# Substitutions in a minibinder against a DUF4258 protein

The starting design was an 86-residue minibinder that sat with one helix and one strand against a DUF4258 domain-containing protein from Thiocapsa imhoffii.

Target sequence: MRDCKIRPPFSLSCRRGADSLSRASEASGSGLAMDFILTDHANKRCLKRRIQVDWIRQALQHPARIESDAEDDSLVHVLYPVPERVFRILRVIYNETVDPVSIVTAYFDDEVTDL

Starting binder sequence: QYYNLKVRFKYSGNGFKRTRIVRKLLKQASKDVGVNSNFRLLLEEKDKELYFYISIKNKKVVDAFKKEFNKYKEKYPDYKFEIEEQ

Here is the predicted structure of the unmutated complex.
Amino acid sequence: MRDCKIRPPFSLSCRRGADSLSRASEASGSGLAMDFILTDHANKRCLKRRIQVDWIRQALQHPARIESDAEDDSLVHVLYPVPERVFRILRVIYNETVDPVSIVTAYFDDEVTDL
Amino acid sequence: QYYNLKVRFKYSGNGFKRTRIVRKLLKQASKDVGVNSNFRLLLEEKDKELYFYISIKNKKVVDAFKKEFNKYKEKYPDYKFEIEEQ
């Protein structure tokens, strides 16, 4: 999806599908390559941090590194260098024990230096 | 000490499904040995294949993982995948 910074124009057709989160959460999942959901917490964090849902999808499909969570064995960490952010490392944490998997949080982890 | 394994899959552009398979087998192997699952995977995509480079701390888990992997391979022979110790 092309990021449109302009307030939806006079045309309502753009407005009907304007929010990328709305598209990810809609029941129009036919054609999706994979299913995941964001918890309310993860949604709020991604909005605040300006993390696009498409970057989370890319991280799941093409992770550079996958780690077990040190304390909670239901949680998985995936690390993905985001091209749109000059390859900063996005850390996505999800619960693998539910289907669809649940994104718990995501953030840019600038402490990662060995990718 | 880490034991390093390479697992190769025929790849269709969705590493998530393959990741879930590999993690399922690793967690089962850890359970069979009676230890916590704590491992790191690196992924490489090339030539229509997906490679997992897996570092495992416990030799018994390595052996259990190879056993689980072979059962999976027999159940799904259409996958071209191999395991190699490094």

All structures and binding outcomes here came from prediction, not measurement.

Binder strand 2 paired with a target strand, its Phe39, Leu41 and Leu43 making backbone hydrogen bonds to target Ser68, Ile66 and Ala64, respectively. On binder helix 1, Phe16 rested in a hydrophobic patch, while Arg20, Arg23 and Lys27 converged on target Glu96. Binder Tyr11 and Glu45 both hydrogen-bonded to target His62. This design served as the first running best.

## Design 1: F39N

Binder Phe39, in strand 2, hydrogen-bonded to target Ser68 through its backbone. F39N was predicted to be roughly affinity-neutral and was not carried forward. Asn39 made the same bonds, probably because main-chain pairing did not require an aromatic ring.

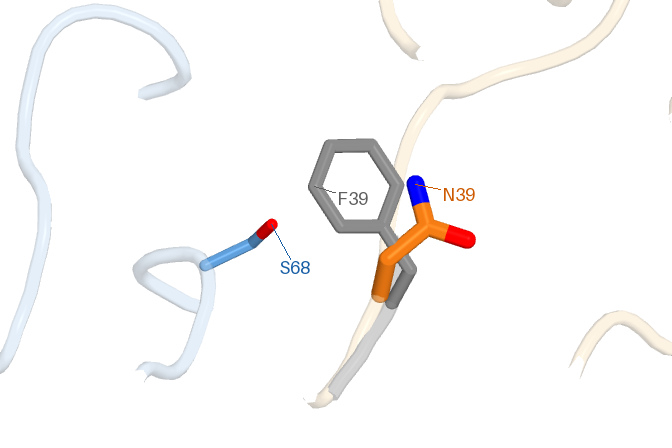
F39N beside target Ser68, with the old side chain gray, the new one orange and the target blue. Only one of the repeated predictions is pictured each time, with dashes for its possible hydrogen bonds; only those that persist from model to model count as bonds in the text.

## Design 2: E45T

Binder Glu45, in strand 2, lay against target His62 and hydrogen-bonded to it. When modeled, E45T appeared to impair binding severely and was dropped. Thr45 made no stable contact, and binder Phe39 lost its bonds to target Ser68. Threonine was probably too short to reach the histidine and secure this end of the strand.

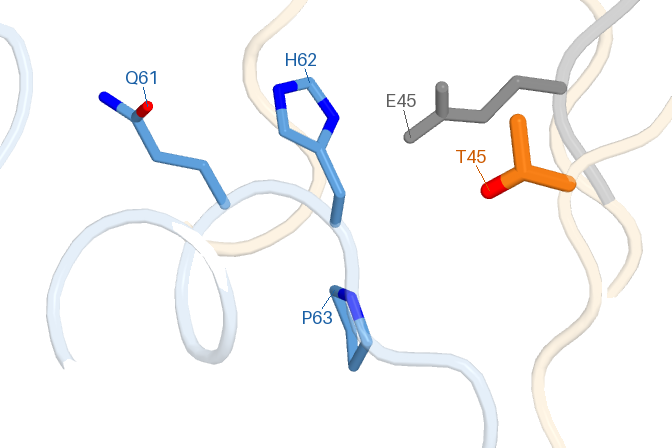
E45T with target Gln61, His62 and Pro63.

## Design 3: F16Q+K27F+E45D

Binder Phe16 touched target Met34, Leu60, Tyr94 and Val101. Binder Lys27 bonded to target Glu96 and the Asp73 backbone, and binder Glu45 to target His62. The predicted outcome was a large loss of affinity, and the set was discarded. No reliable binding arrangement emerged. Hydrophobic packing, charge pairing and side-chain reach may all have suffered, but their effects could not be separated.

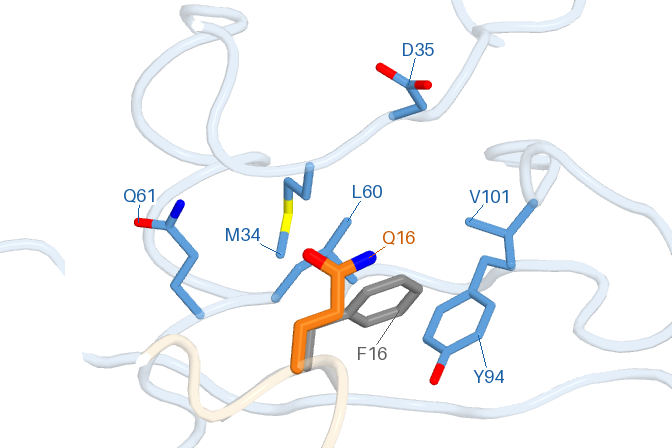
F16Q overlaid on the earlier pose, near target Met34, Leu60, Tyr94 and Val101.

## Design 4: F16M+R23E+F39L

Binder Phe16 occupied the hydrophobic patch, Arg23 contacted target Ser68, Val76 and Glu96, and binder Phe39 paired with target Ser68. With these substitutions included, the binder was expected to fall far below the running best, which stood. Its placement was uncertain. Repulsion between the new Glu23 and target Glu96 was one plausible contributor.

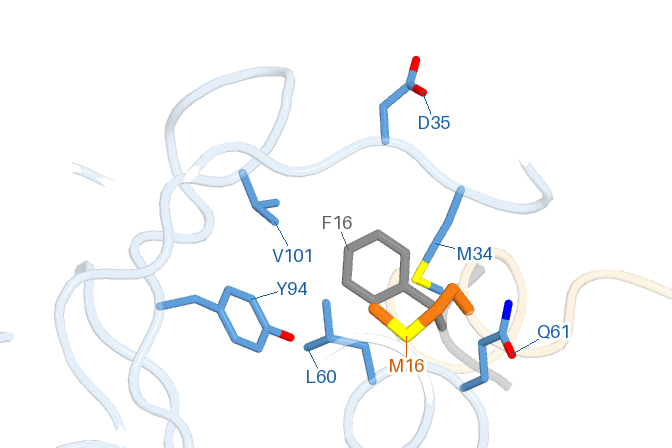
F16M overlaid on the earlier pose, near target Met34, Leu60, Tyr94 and Val101.

## Design 5: F52L

Binder Phe52, in strand 3, only grazed target Ile66. Once F52L was introduced, the predicted interaction weakened greatly, so phenylalanine stayed. Leu52 had no lasting target contact. Strand 2 gained contacts with target Ser68, but binder Arg20 lost target Glu96, and binder Arg23 lost target Ser68 and Val76. The larger ring may have braced helix 1 in its binding position.

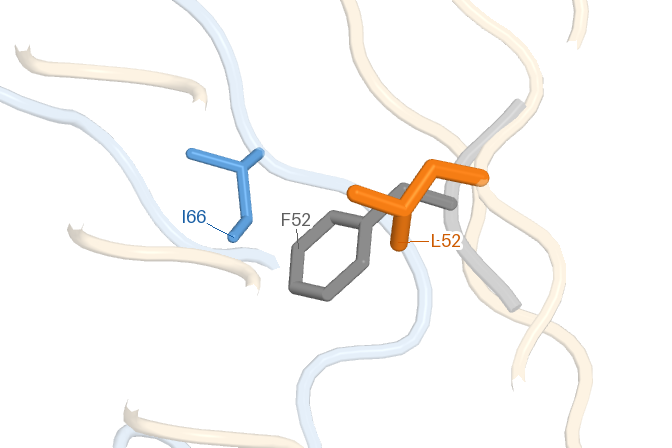
F52L beside target Ile66.

## Design 6: F16Y+N38L+R40Y

Binder Phe16 sat in the hydrophobic patch, Asn38 brushed target Ser68, and binder Arg40 lay against target Arg65 despite their like charges. The combination was predicted to be strongly affinity-reducing and was rejected. The binder could not be placed reliably, leaving no contacts to show which substitution mattered.

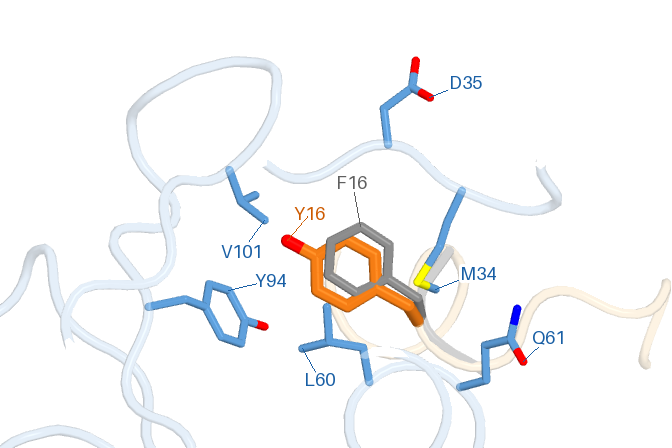
F16Y superimposed on the earlier pose, with target Met34, Leu60, Tyr94 and Val101.

## Design 7: R20F+F39H+L41H

Binder Arg20 bonded to the backbone of target Glu96. Binder Phe39 and Leu41 paired with the target strand, the leucine also packing against target Ile66. As modeled, the three substitutions appeared to impair binding greatly and were dropped. No dependable complex formed. Losing the arginine's hydrogen bond and placing polar histidine against isoleucine could each have contributed.

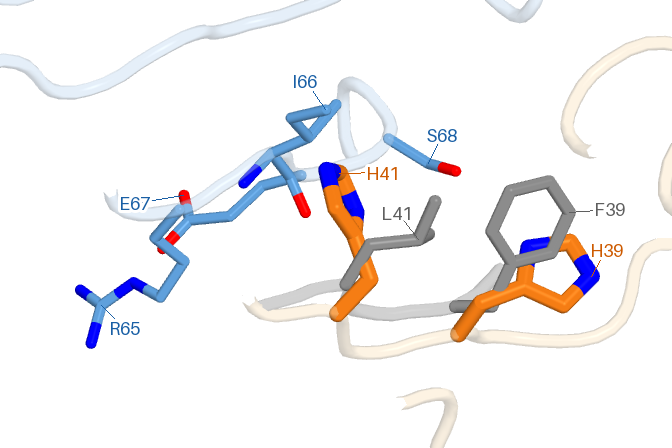
L41H and F39H overlaid on the earlier pose, along target Arg65 to Ser68.

## Design 8: R20Y+R23K+F39L

Binder Arg20 and Arg23 both engaged target Glu96, while binder Phe39 paired with target Ser68. The prediction was a large loss of affinity, leaving the running best unchanged. The binding geometry was unresolved. Lysine kept the charge at position 23, but arginine's longer reach and branched hydrogen-bonding group may have mattered at either helix position.

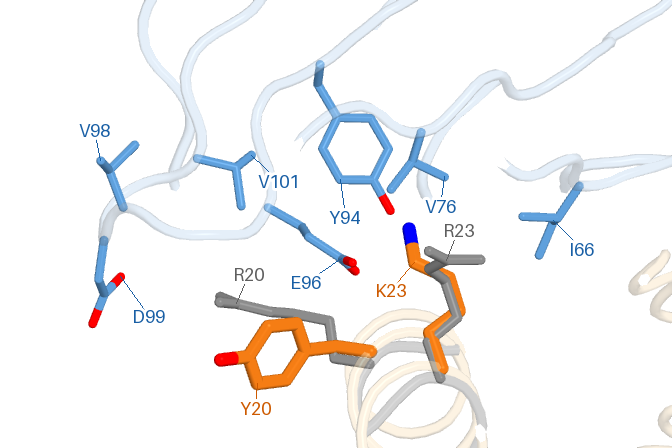
R23K and R20Y overlaid on the earlier pose, near target Val76, Glu96 and Val101.

## Design 9: L43V

Binder Leu43, in strand 2, packed against target Pro63 and Ile66 and shared a backbone hydrogen bond with target Ala64. With L43V included, the binder was expected to outbind the running best, and it took over that role. Val43 kept the same contacts, so they did not explain the gain. Beta-branched valine favors strand conformations and may have steadied the pairing.

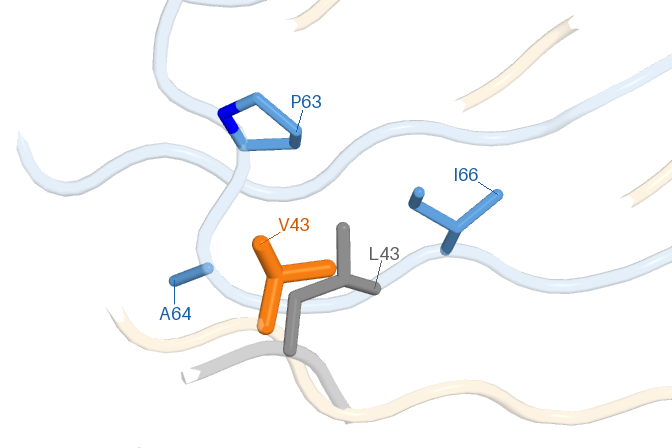
L43V with target Pro63, Ala64 and Ile66.

## Design 10: N14K

In the running best, now carrying L43V, binder loop residue Asn14 lightly touched target Met34 and Gln61. Once N14K was introduced, the computed interaction weakened sharply, and asparagine was retained. Lys14 merely brushed target Gln61, a difference too small to explain the result. Asparagine may have better suited the turn into helix 1.

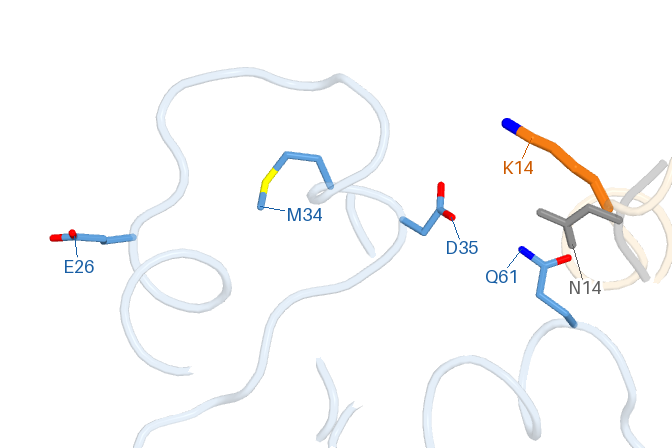
N14K with target Glu26, Met34, Asp35 and Gln61.

## Design 11: E82S

Binder Glu82, in strand 4, had no persistent contact with the target. E82S was predicted to be about affinity-neutral and was not adopted. Ser82 also stayed clear of the interface, suggesting that this charge mattered little.

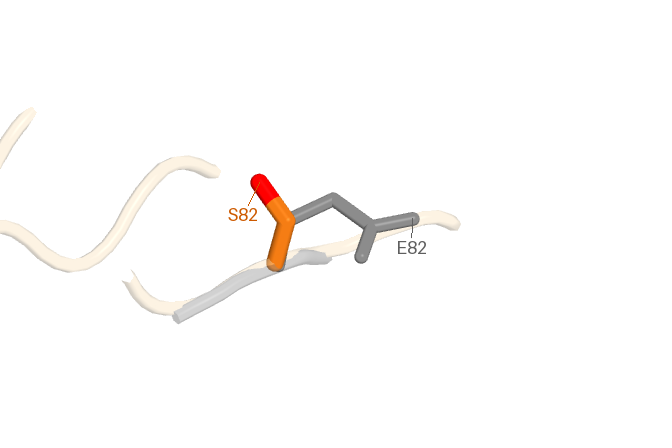
E82S, with no target residue near enough to draw.

## Design 12: N14K+N70E+E84S

Binder Asn14 grazed target Met34 and Gln61, whereas binder Asn70 in helix 2 and Glu84 in strand 4 made no stable contact. In the model, this set appeared to impair binding severely and was discarded. The binder shifted, Lys14 only skimmed target Gln61, and binder Phe39 lost its bonds to target Ser68. Given its effect alone, N14K could have accounted for the decline.

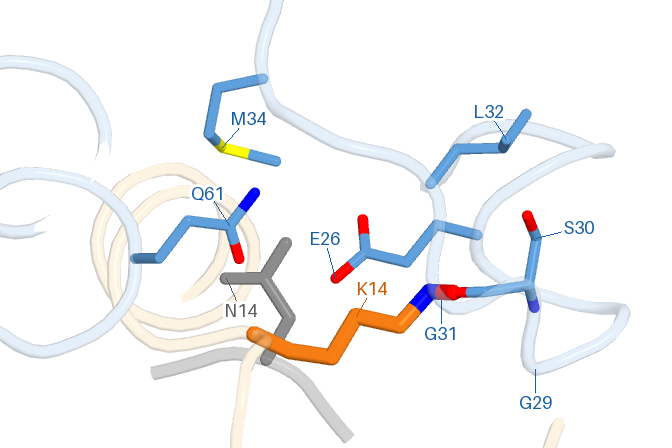
N14K with nearby target residues, including Glu26, Leu32, Met34 and Gln61.

## Design 13: G13F+F16Y+N38S

Binder loop residue Gly13 had no steady partner, Phe16 occupied the hydrophobic patch, and Asn38 now packed against target Ser68. The predicted outcome was a loss of affinity, and the set was not kept. In a shifted pose, Tyr16 retained target Met34, Leu60 and Val101 but lost Tyr94. Binder Phe13 and Ser38 only grazed target His62 and Ser68, respectively. The added hydroxyl may have suited the patch poorly, although F16Y was never tested alone.

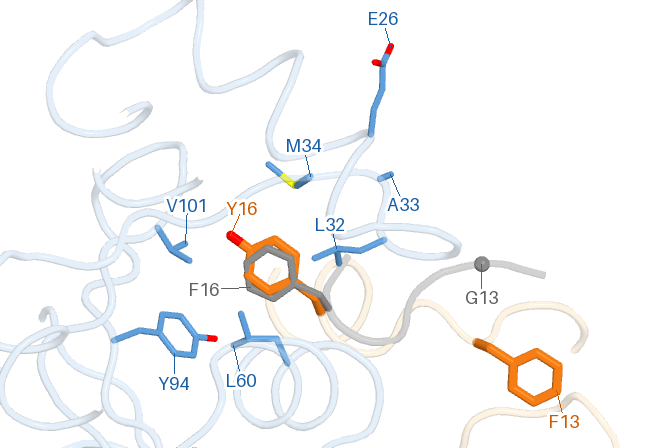
F16Y and G13F with target Met34, Leu60, Tyr94 and Val101.

## Design 14: N38L

Binder Asn38, in strand 2, rested against target Ser68. With N38L included, the binder was expected to underperform the running best by a wide margin, so asparagine stayed. Leu38 only skimmed target Ser68, Asp69 and Ala70. Binder Phe39 gained packing along the target strand, but binder Arg23 lost its hydrogen bond to target Ser68. Leucine probably fitted this polar edge less well.

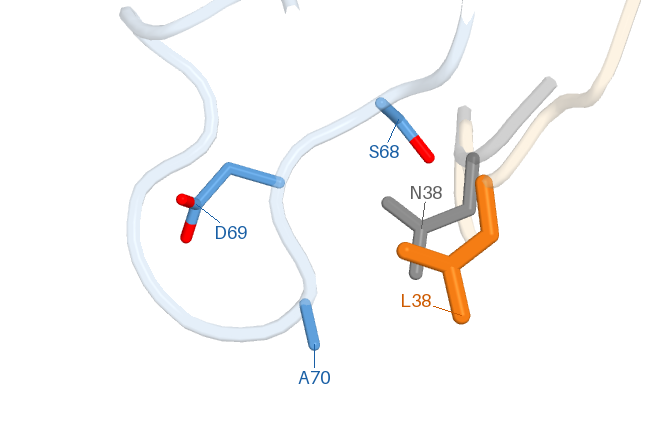
N38L beside target Ser68, Asp69 and Ala70.

## Design 15: S37P

Binder Ser37, in strand 2, hydrogen-bonded through its backbone to target Ser68. Once S37P was introduced, the modeled interaction weakened greatly, and the substitution was dropped. Pro37 made no lasting contact, and binder Arg40 lost a salt bridge to target Asp114. Proline, with its constrained backbone and missing amide hydrogen, probably distorted the strand.

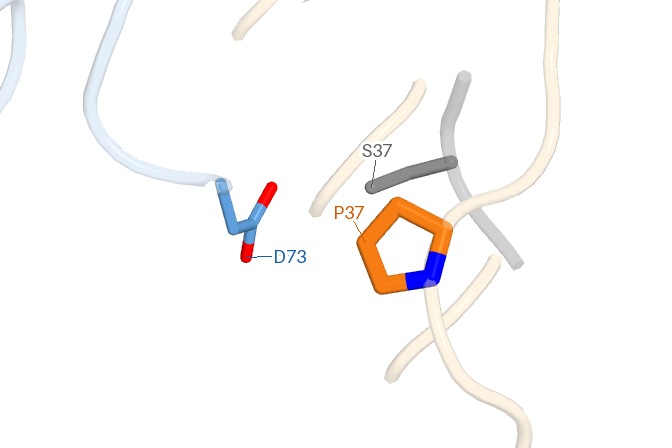
S37P with target Asp73.

## Design 16: K10S+D63E+K66F

Binder Lys10, in strand 1, and Asp63 and Lys66, in helix 2, all lacked stable target contacts. The combination was predicted to be affinity-enhancing and joined L43V in a new running best. None of the new residues held the target either, but the pose shifted and binder Asn14 gained a hydrogen bond to target Asp35. The benefit was probably indirect and could not be assigned to any one substitution.

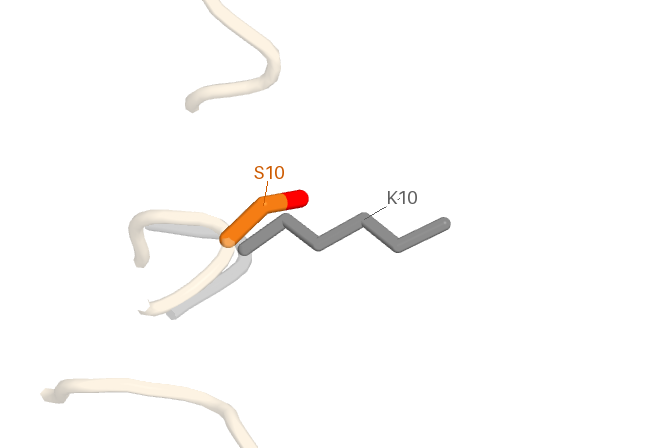
K10S, with no target residue close enough to show.

## Design 17: G15I

Binder Gly15, at the start of helix 1, shared a backbone hydrogen bond with target Gln61. When modeled, G15I appeared to impair binding severely and was rejected. Ile15 packed against target Pro63 as the binder moved. Binder Phe16 gained target Met34 but lost its backbone bond to target Leu60, and both it and binder Asn14 lost target Asp35. A bulky side chain probably prevented the close approach that glycine allowed.

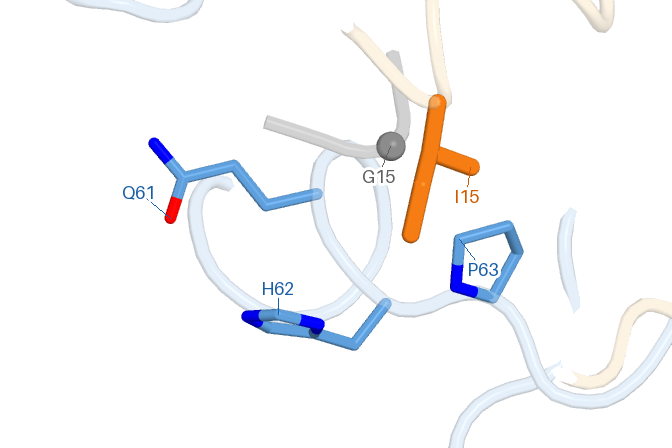
G15I beside target Gln61, His62 and Pro63.

## Design 18: R23T+K27V+L41Q

Binder Arg23 and Lys27 formed salt bridges with target Glu96, while binder Leu41 paired with and packed against target Ile66. The predicted outcome was a large loss of affinity, and the running best stood. In a displaced pose, binder Thr23 touched target Ile66, Val27 touched target Val76, and Gln41 bonded to the backbone of target Pro63 and Ala64. Removing the salt bridges and the leucine together may have let the strand slip out of register.

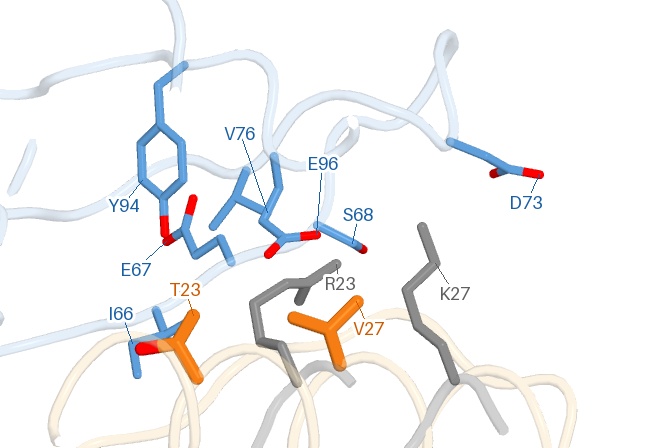
R23T and K27V with target Ile66, Asp73, Val76 and Glu96.

## Design 19: N14K

Binder Asn14 now hydrogen-bonded to target Asp35. With N14K included in this background, the binder was expected to trail the running best by far, and the substitution was not kept. Lys14 found no steady partner, the pose shifted, and binder Gly15 and Phe16 lost their backbone bonds to target Gln61 and Leu60. Lysine had also fared poorly before the aspartate bond existed, so disturbed loop geometry was a likelier common cause than loss of that bond.

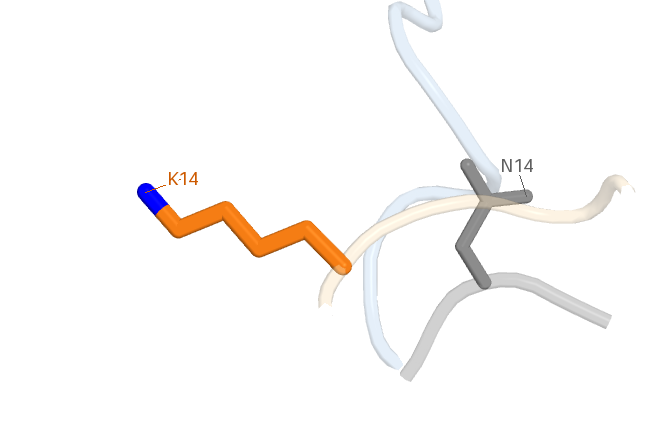
N14K, with the old binder laid onto the new pose and no target residue near enough to draw.

## The final design

The best design overall was Design 16, which carried K10S+L43V+D63E+K66F. It had a confidently modeled interface and was predicted to bind better than the starting design.

Final binder sequence: QYYNLKVRFSYSGNGFKRTRIVRKLLKQASKDVGVNSNFRLLVEEKDKELYFYISIKNKKVVEAFFKEFNKYKEKYPDYKFEIEEQ

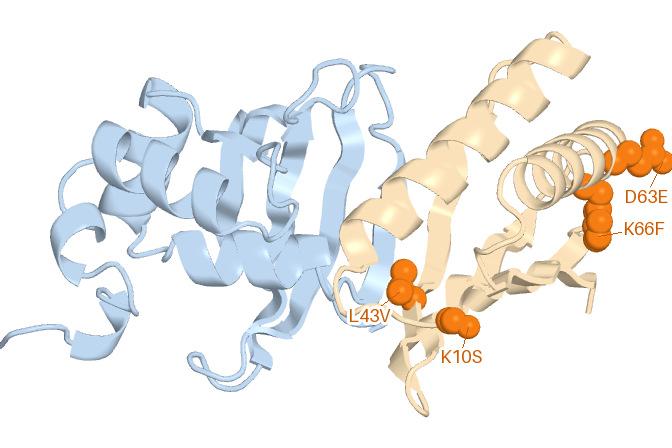
The final complex, with the target pale blue, the binder pale orange and the side chains that differ from the start as orange spheres.

## What this target wants from a binder

The predictions favored a binder strand paired with target Ala64 to Ser68. Along it, they favored hydrophobic Leu41 and Val43 against target Ile66, a glutamate at binder position 45 long enough to reach target His62, and asparagine at binder position 38. Position 39 bonded through its backbone and tolerated asparagine.

At the entry to helix 1, they favored binder Asn14, a compact Gly15, and Phe16 against target Leu60, Tyr94 and Val101. Farther along, positively charged binder Arg20, Arg23 and Lys27 surrounded target Glu96, with binder Phe52 probably supporting the helix. Positions 16, 20, 23, 27 and 41 were changed only in combinations, so their individual preferences remained less certain.

The predictions argued against lysine at binder position 14, bulk at 15, proline at 37, leucine at 38 and smaller side chains at 45 or 52. The predicted gains came from a conservative strand substitution and a group of substitutions outside the interface, both of which left the main contacts in place.